The target is a type II toxin-antitoxin system PemK/MazF family toxin from Coriobacteriia.

Target sequence: MTSSTPRLEQWEVWIAYVRFADNPNKGKARPVLVYNEDGDAYLCFKITSKIGDTPFKSIVLDDWKSLGLAKRSRLQLEPQYKIAKSEFGTRIGKASSELASRIEAEFRKLNGSTPS

Starting nanobody, numbered sequentially along the chain: EVQLVESGGGLVEAGGSLRLSCVASGLTFSKVHMAWFRQVPGQEREFVSHIDSDGGETYYADSVKGRFTISRDNAKNAMYLQMNELKPDDTAVYYCAAIRFRGITYREGRVEYFWGQGTQVTVSS

Structure prediction before any mutation:
Amino acid sequence: MTSSTPRLEQWEVWIAYVRFADNPNKGKARPVLVYNEDGDAYLCFKITSKIGDTPFKSIVLDDWKSLGLAKRSRLQLEPQYKIAKSEFGTRIGKASSELASRIEAEFRKLNGSTPS
Amino acid sequence: EVQLVESGGGLVEAGGSLRLSCVASGLTFSKVHMAWFRQVPGQEREFVSHIDSDGGETYYADSVKGRFTISRDNAKNAMYLQMNELKPDDTAVYYCAAIRFRGITYREGRVEYFWGQGTQVTVSS
């Protein structure tokens, strides 16, 4: 067995271990979008294919095929997930510059760039 | 001891098909994710495809989407890659990988990779 720290860049889509908020000793490997490095970890957005009510702001990923995803999905803008560098598995895609710009704009609205 | 053994590589004309197999031993196959990577000399390994431990989700690099199909048979401890419409750019050594996500309180090797020896695929024009 060998292990290596994956090389990550902003806007990459990875299958990574996402810990459950209500039981952080457990989690599930699922797609995430890498946003920012934070020390020994990355802040990431969770990607989900579940359709339904959510209190969280999200973006529909219309170009899901180019992202390596299996089906039409949504990017959850909140909460962000802090995922250790050692918990990233497979890079399956990367967001286009157009999608990255859209995500950045929507995320800034959530973080107080917008008047409240 | 974890062993992953690839087979099915070879020489094929452009437009042709190959099916790669990977047989695993020494791990609980139904609990690992499986993937195919490929490597051309002088380049880094490139992601090709990934399949979840129960086969519920599959993921593909954009360059192979629609032409390659990943599958697994957990009863046989095997994973497959059906490669259709092969192009010279698909020429590479193809590696089987098992990916174990360890969601425990320990931080030791949370994601573990186990690699096969690789099988050569050569696509001639």

All structures here are computed, and every outcome reflects how a model rates the predicted interface, with nothing measured in the lab.

## Variant 1: H33V and Y59F

The binder takes H33V in CDR1 and Y59F in CDR2, and is expected to bind much more weakly than the starting design. Originally H33 only grazes target A29, while Y59 lies against target I15, P31, G68, L69 and I92, a largely hydrophobic patch. The variant cannot be placed reliably, so its contacts are unknown. Phenylalanine keeps the ring and drops the hydroxyl, and valine replaces a polar ring with a short branched group. Either change could be responsible, and neither is kept.

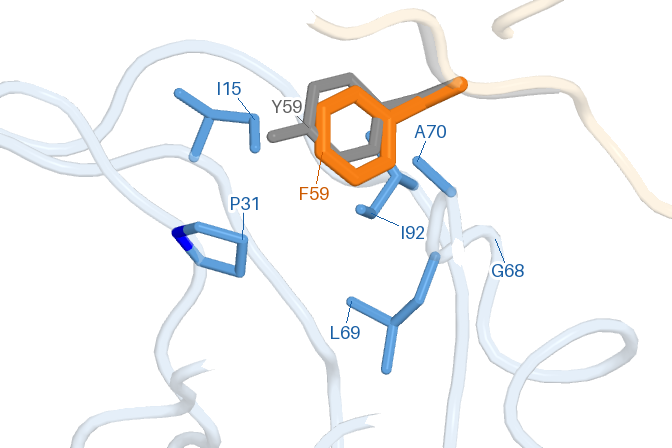
Y59F near target I15, P31, L69 and I92, with the variant laid onto the earlier pose, the old side chain gray, the new one orange and the target's residues blue. Only one of the repeated predictions is pictured each time, with dashes for its possible hydrogen bonds; the discussion ignores those that don't recur across predictions.

## Variant 2: T58L and F114I

Pairing T58L in CDR2 with F114I in CDR3 gives a design predicted to be a far weaker binder. T58 has only a marginal contact with target A70, F114 has no consistent one, and the variant yields no trustworthy complex. The old contacts do not explain the loss. One or both residues may support the nanobody's own structure.

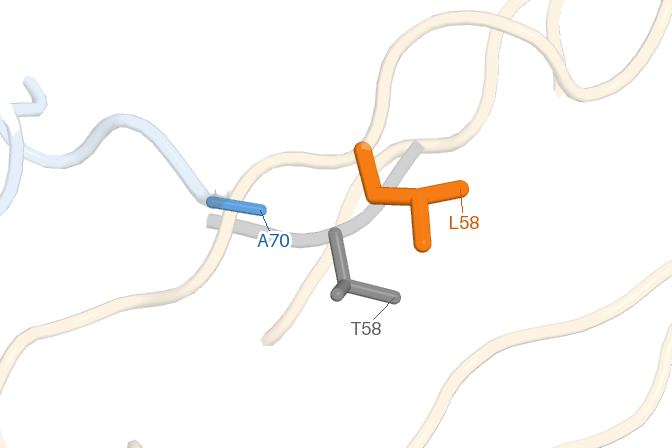
T58L beside target A70.

## Variant 3: E57W

With E57W in CDR2, the design is expected to be a weaker binder. E57 forms a salt bridge with target K71, whereas tryptophan rests against target S49 and K71. The added surface apparently does not make up for the lost charge pair, and glutamate stays.

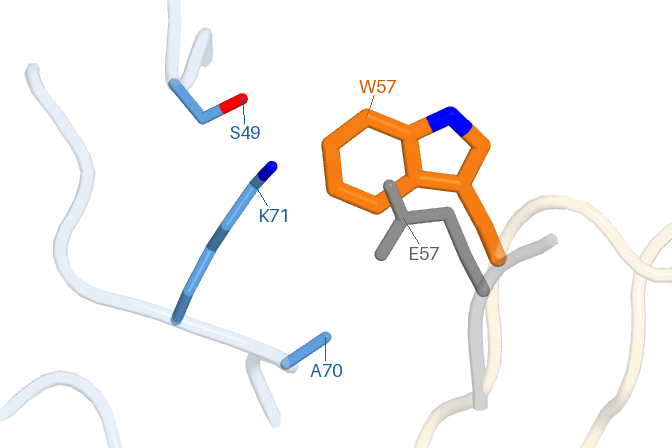
E57W with target S49, A70 and K71.

## Variant 4: V111Q

The CDR3 mutation V111Q makes for a much weaker predicted binder. V111 forms a backbone-to-backbone hydrogen bond with target S86 and nestles against target E87, F88 and G89. With glutamine, no dependable binding mode emerges. A long, flexible, polar side chain may fit poorly where the two backbones run so close.

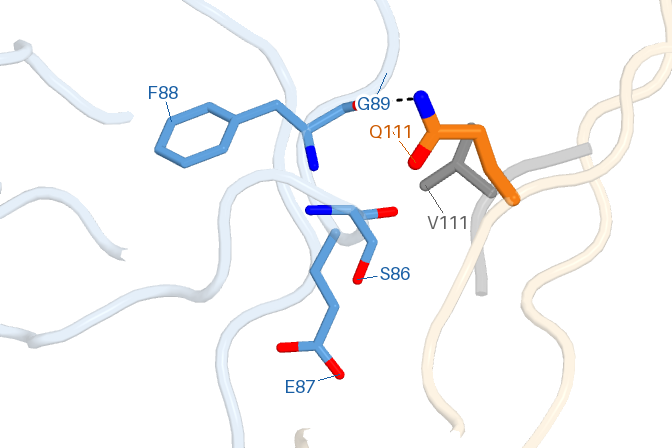
V111Q next to target S86, E87, F88 and G89.

## Variant 5: I99T

I99T, near the start of CDR3, is expected to weaken binding greatly. I99 just brushes target T90, yet with threonine the position of the nanobody becomes uncertain. So small a contact hardly accounts for this, and the hydrophobic bulk of isoleucine may instead help to shape the loop.

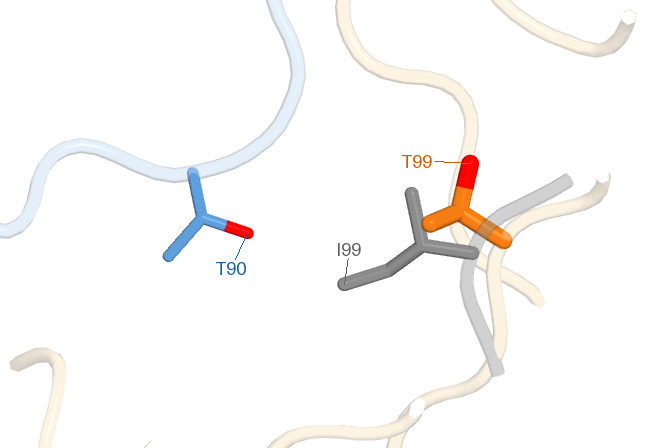
I99T near target T90, with the variant laid onto the earlier pose.

## Variant 6: F101K

Introducing F101K in CDR3 leaves what should be a far weaker binder, according to the prediction. The F101 ring sits among target I15, A16, Y17, A29 and G89, and the lysine variant has no reliable placement. This mostly nonpolar site probably needs a broad hydrophobic face, which a thin, charged chain cannot supply. The starting design remains the best so far.

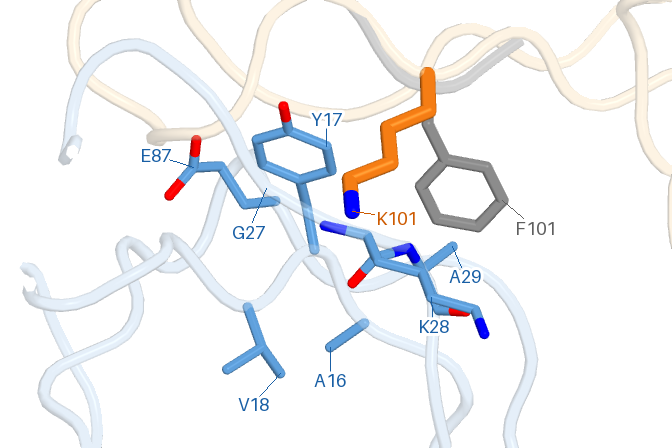
F101K laid onto the earlier pose, near target A16, Y17, A29 and E87.

## Variant 7: Y113T

The Y113T variant, altered late in CDR3, is expected to be a stronger binder. Y113 touches target G89 and hydrogen bonds to its backbone, while threonine makes no lasting contact with the target. The contacts therefore do not explain the gain, though removing a large ring might let the neighboring residues settle more comfortably. Y113T is carried forward in the new best design so far.

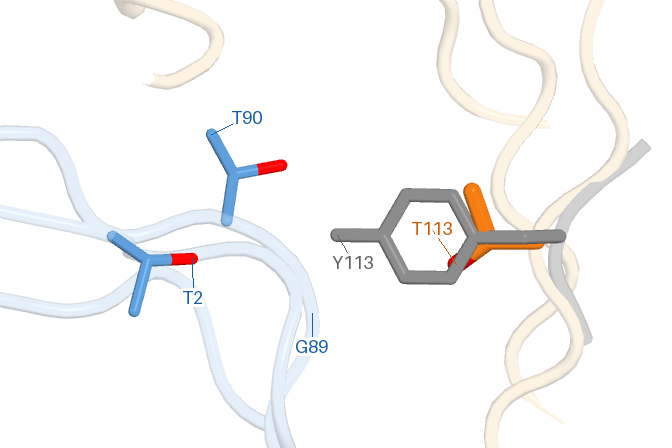
Y113T with target T2, G89 and T90.

## Variant 8: E108Y

Adding E108Y in CDR3 leaves the expected binding about the same as that of the best design so far. E108 has no persistent target contact, and tyrosine reaches target A84. Touching this small side chain seems to add little, and the mutation is not kept.

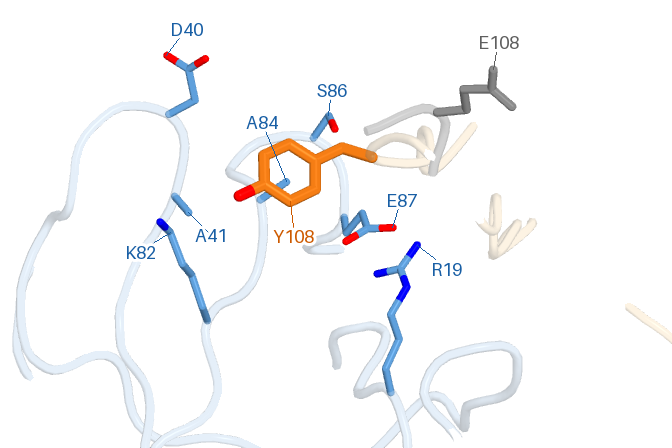
E108Y among target R19, K82, A84, S86 and E87.

## Variant 9: Y106E

Y106E, also in CDR3, yields a stronger predicted binder. Y106 leans on target R19, but the glutamate holds no steady contact, and binder T105 loses its backbone hydrogen bond to R19 as well. Again the contacts do not account for the improvement. A negative charge in the general neighborhood of an arginine could help, although no salt bridge appears. Y106E joins Y113T in the best design so far.

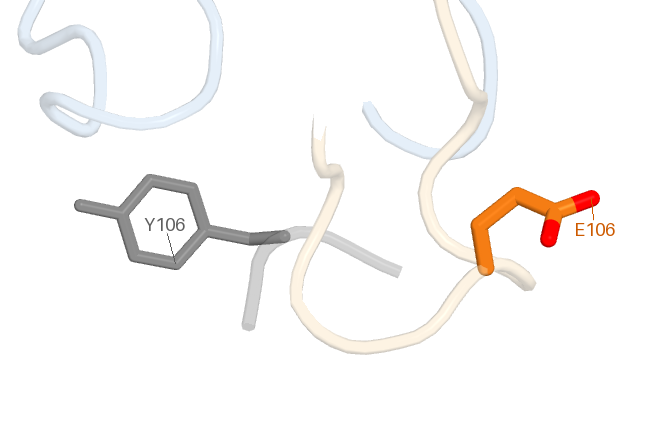
Y106E, with the old binder laid onto the new pose and no target residue close enough to be drawn.

## Variant 10: F101T

With F101T, the design is expected to be a much weaker binder. The ring's contacts with target I15, A16, Y17, A29 and G89 give way to a complex that cannot be modelled with confidence. Threonine is uncharged, so the similar result with lysine is unlikely to be a matter of charge alone. Both point to a need for the large nonpolar ring, which is retained.

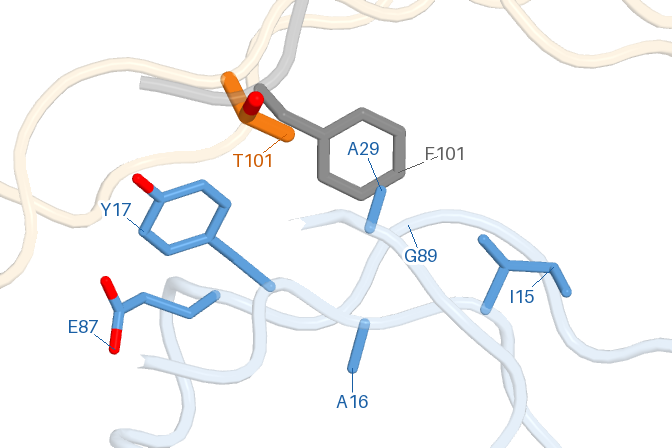
F101T laid onto the earlier pose, among target I15, A16, Y17, A29 and G89.

## Variant 11: G103P and V111T

Together, the CDR3 mutations G103P and V111T are expected to make a stronger binder. Where G103 scarcely reaches target Y17, proline lies against it. T111 keeps valine's backbone hydrogen bond with target S86 and its packing against E87 and F88, and adds a hydrogen bond to the E87 backbone. Elsewhere, the backbones of binder T105 and E106 now hydrogen bond to target R19, and E106 meets target P24.

Proline may steady the loop in a useful shape, while threonine offers valine's compact branching plus a hydroxyl. Their separate contributions are unknown, and both enter the best design so far.

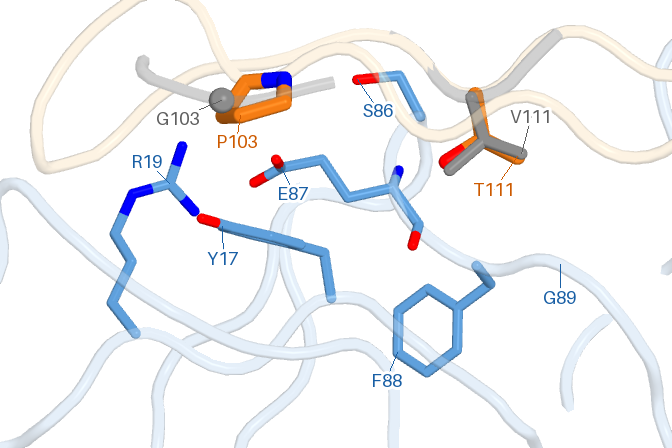
G103P and V111T with target Y17, R19, S86, E87 and F88.

## Variant 12: E57Q and T111S

A far weaker binder is predicted when E57Q is combined with T111S. In the best design so far, E57 only skims target A70 and K71, and glutamine skims A70 alone. S111 retains the backbone pairing with target S86, but its other hydrogen bond moves from the backbone of E87 to that of S86, and the packing against E87 and F88 disappears. Binder T105 and E106 also lose their bonds to target R19, and E106 leaves P24.

The missing methyl group at 111 is a plausible cause, but the lost charge at 57 cannot be excluded. Both mutations are dropped.

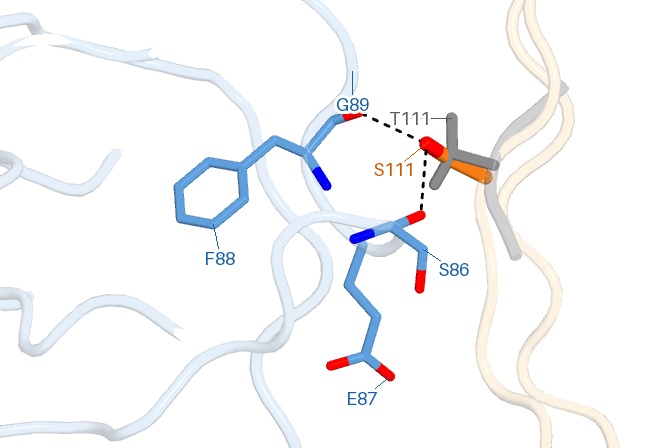
T111S beside target S86, E87, F88 and G89.

## Variant 13: G109Q

G109Q in CDR3 is expected to bind far more weakly than the best design so far. Glutamine preserves glycine's backbone hydrogen bond to target S86 and adds contact with target Y17. However, binder P103 loses its own contact with Y17, and T105 and E106 lose their backbone bonds to target R19. The new side chain appears to displace the rest of the loop, so glycine stays.

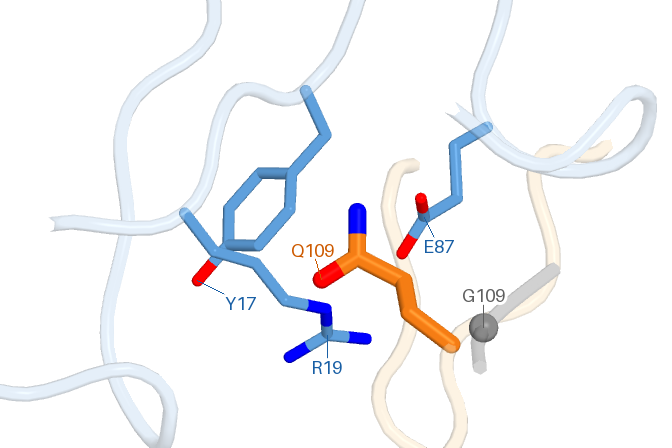
G109Q with target Y17, R19 and E87.

## Variant 14: I99F

The I99F variant is expected to be a much weaker binder. Isoleucine lightly touches target G89 and T90, and phenylalanine presses more fully on G89. Binder H33 gains contact with target A29, and E57 regains its salt bridge with target K71. Meanwhile, binder F101 loses target I15, and binder K65 loses its hydrogen bond to the backbone of target L69. The larger ring seems to shift the interface at a net cost. Taken with I99T, this suggests that the position needs a medium-sized aliphatic side chain, and I99 is kept.

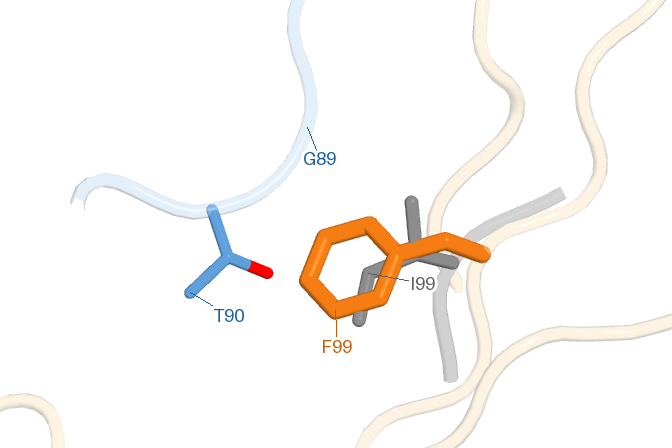
I99F next to target G89 and T90.

## Variant 15: E106D

Shortening the side chain with E106D gives a weaker expected binder. In the best design so far, E106 contacts target P24 and N25, hydrogen bonds to N25 and bonds through its backbone to R19. Aspartate maintains none of these, and the backbones of binder T105 and E108 also let go of R19. Since the charge is unchanged, glutamate's extra reach or its backbone preferences probably matter. The mutation is not adopted.

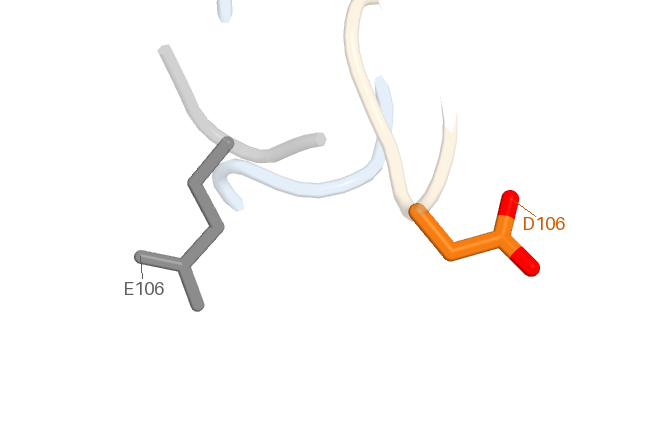
E106D, with the old binder laid onto the new pose and no target residue near enough to be drawn.

## The final design

The best design overall is variant 11, which carries G103P, Y106E, V111T and Y113T. It is expected to be a much stronger binder than the starting nanobody, and its interface is predicted with confidence.

Final sequence: EVQLVESGGGLVEAGGSLRLSCVASGLTFSKVHMAWFRQVPGQEREFVSHIDSDGGETYYADSVKGRFTISRDNAKNAMYLQMNELKPDDTAVYYCAAIRFRPITEREGRTETFWGQGTQVTVSS

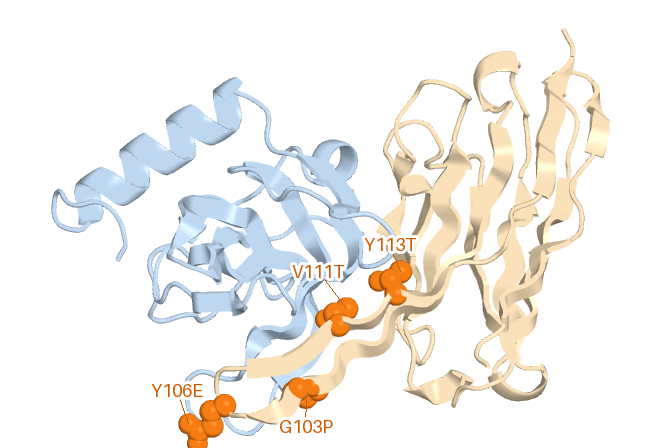
The whole final complex, with the target pale blue, the binder pale orange and the side chains that differ from the start as orange spheres.

## What the predictions favor against this target

The predictions favor hydrophobic cover for the target's strands. Binder F101 covers target I15, A16, Y17, A29 and G89, and tolerates neither lysine nor threonine. Binder Y59 lies over target I15, P31, L69 and I92, while F37, F47 and H50 gather around target T90, with H50 hydrogen bonding to it. None of these last four is varied alone, so their importance is inferred from their contacts.

They also favor a CDR3 whose backbone can hydrogen bond to target R19 and S86. The preferred loop has proline at 103 against target Y17, glutamate at 106 reaching P24 and N25, and glycine at 109. A compact, branched residue suits 111, where threonine bonds to the backbone of target E87. Isoleucine is favored at 99 and threonine over tyrosine at 113, although neither makes much contact.

The changes to avoid are glutamine at 109 or 111, aspartate at 106, threonine or phenylalanine at 99, and tryptophan in place of E57. Extra bulk that adds a local contact brings no predicted gain in these variants, and it is especially costly when it disturbs contacts the binder already makes.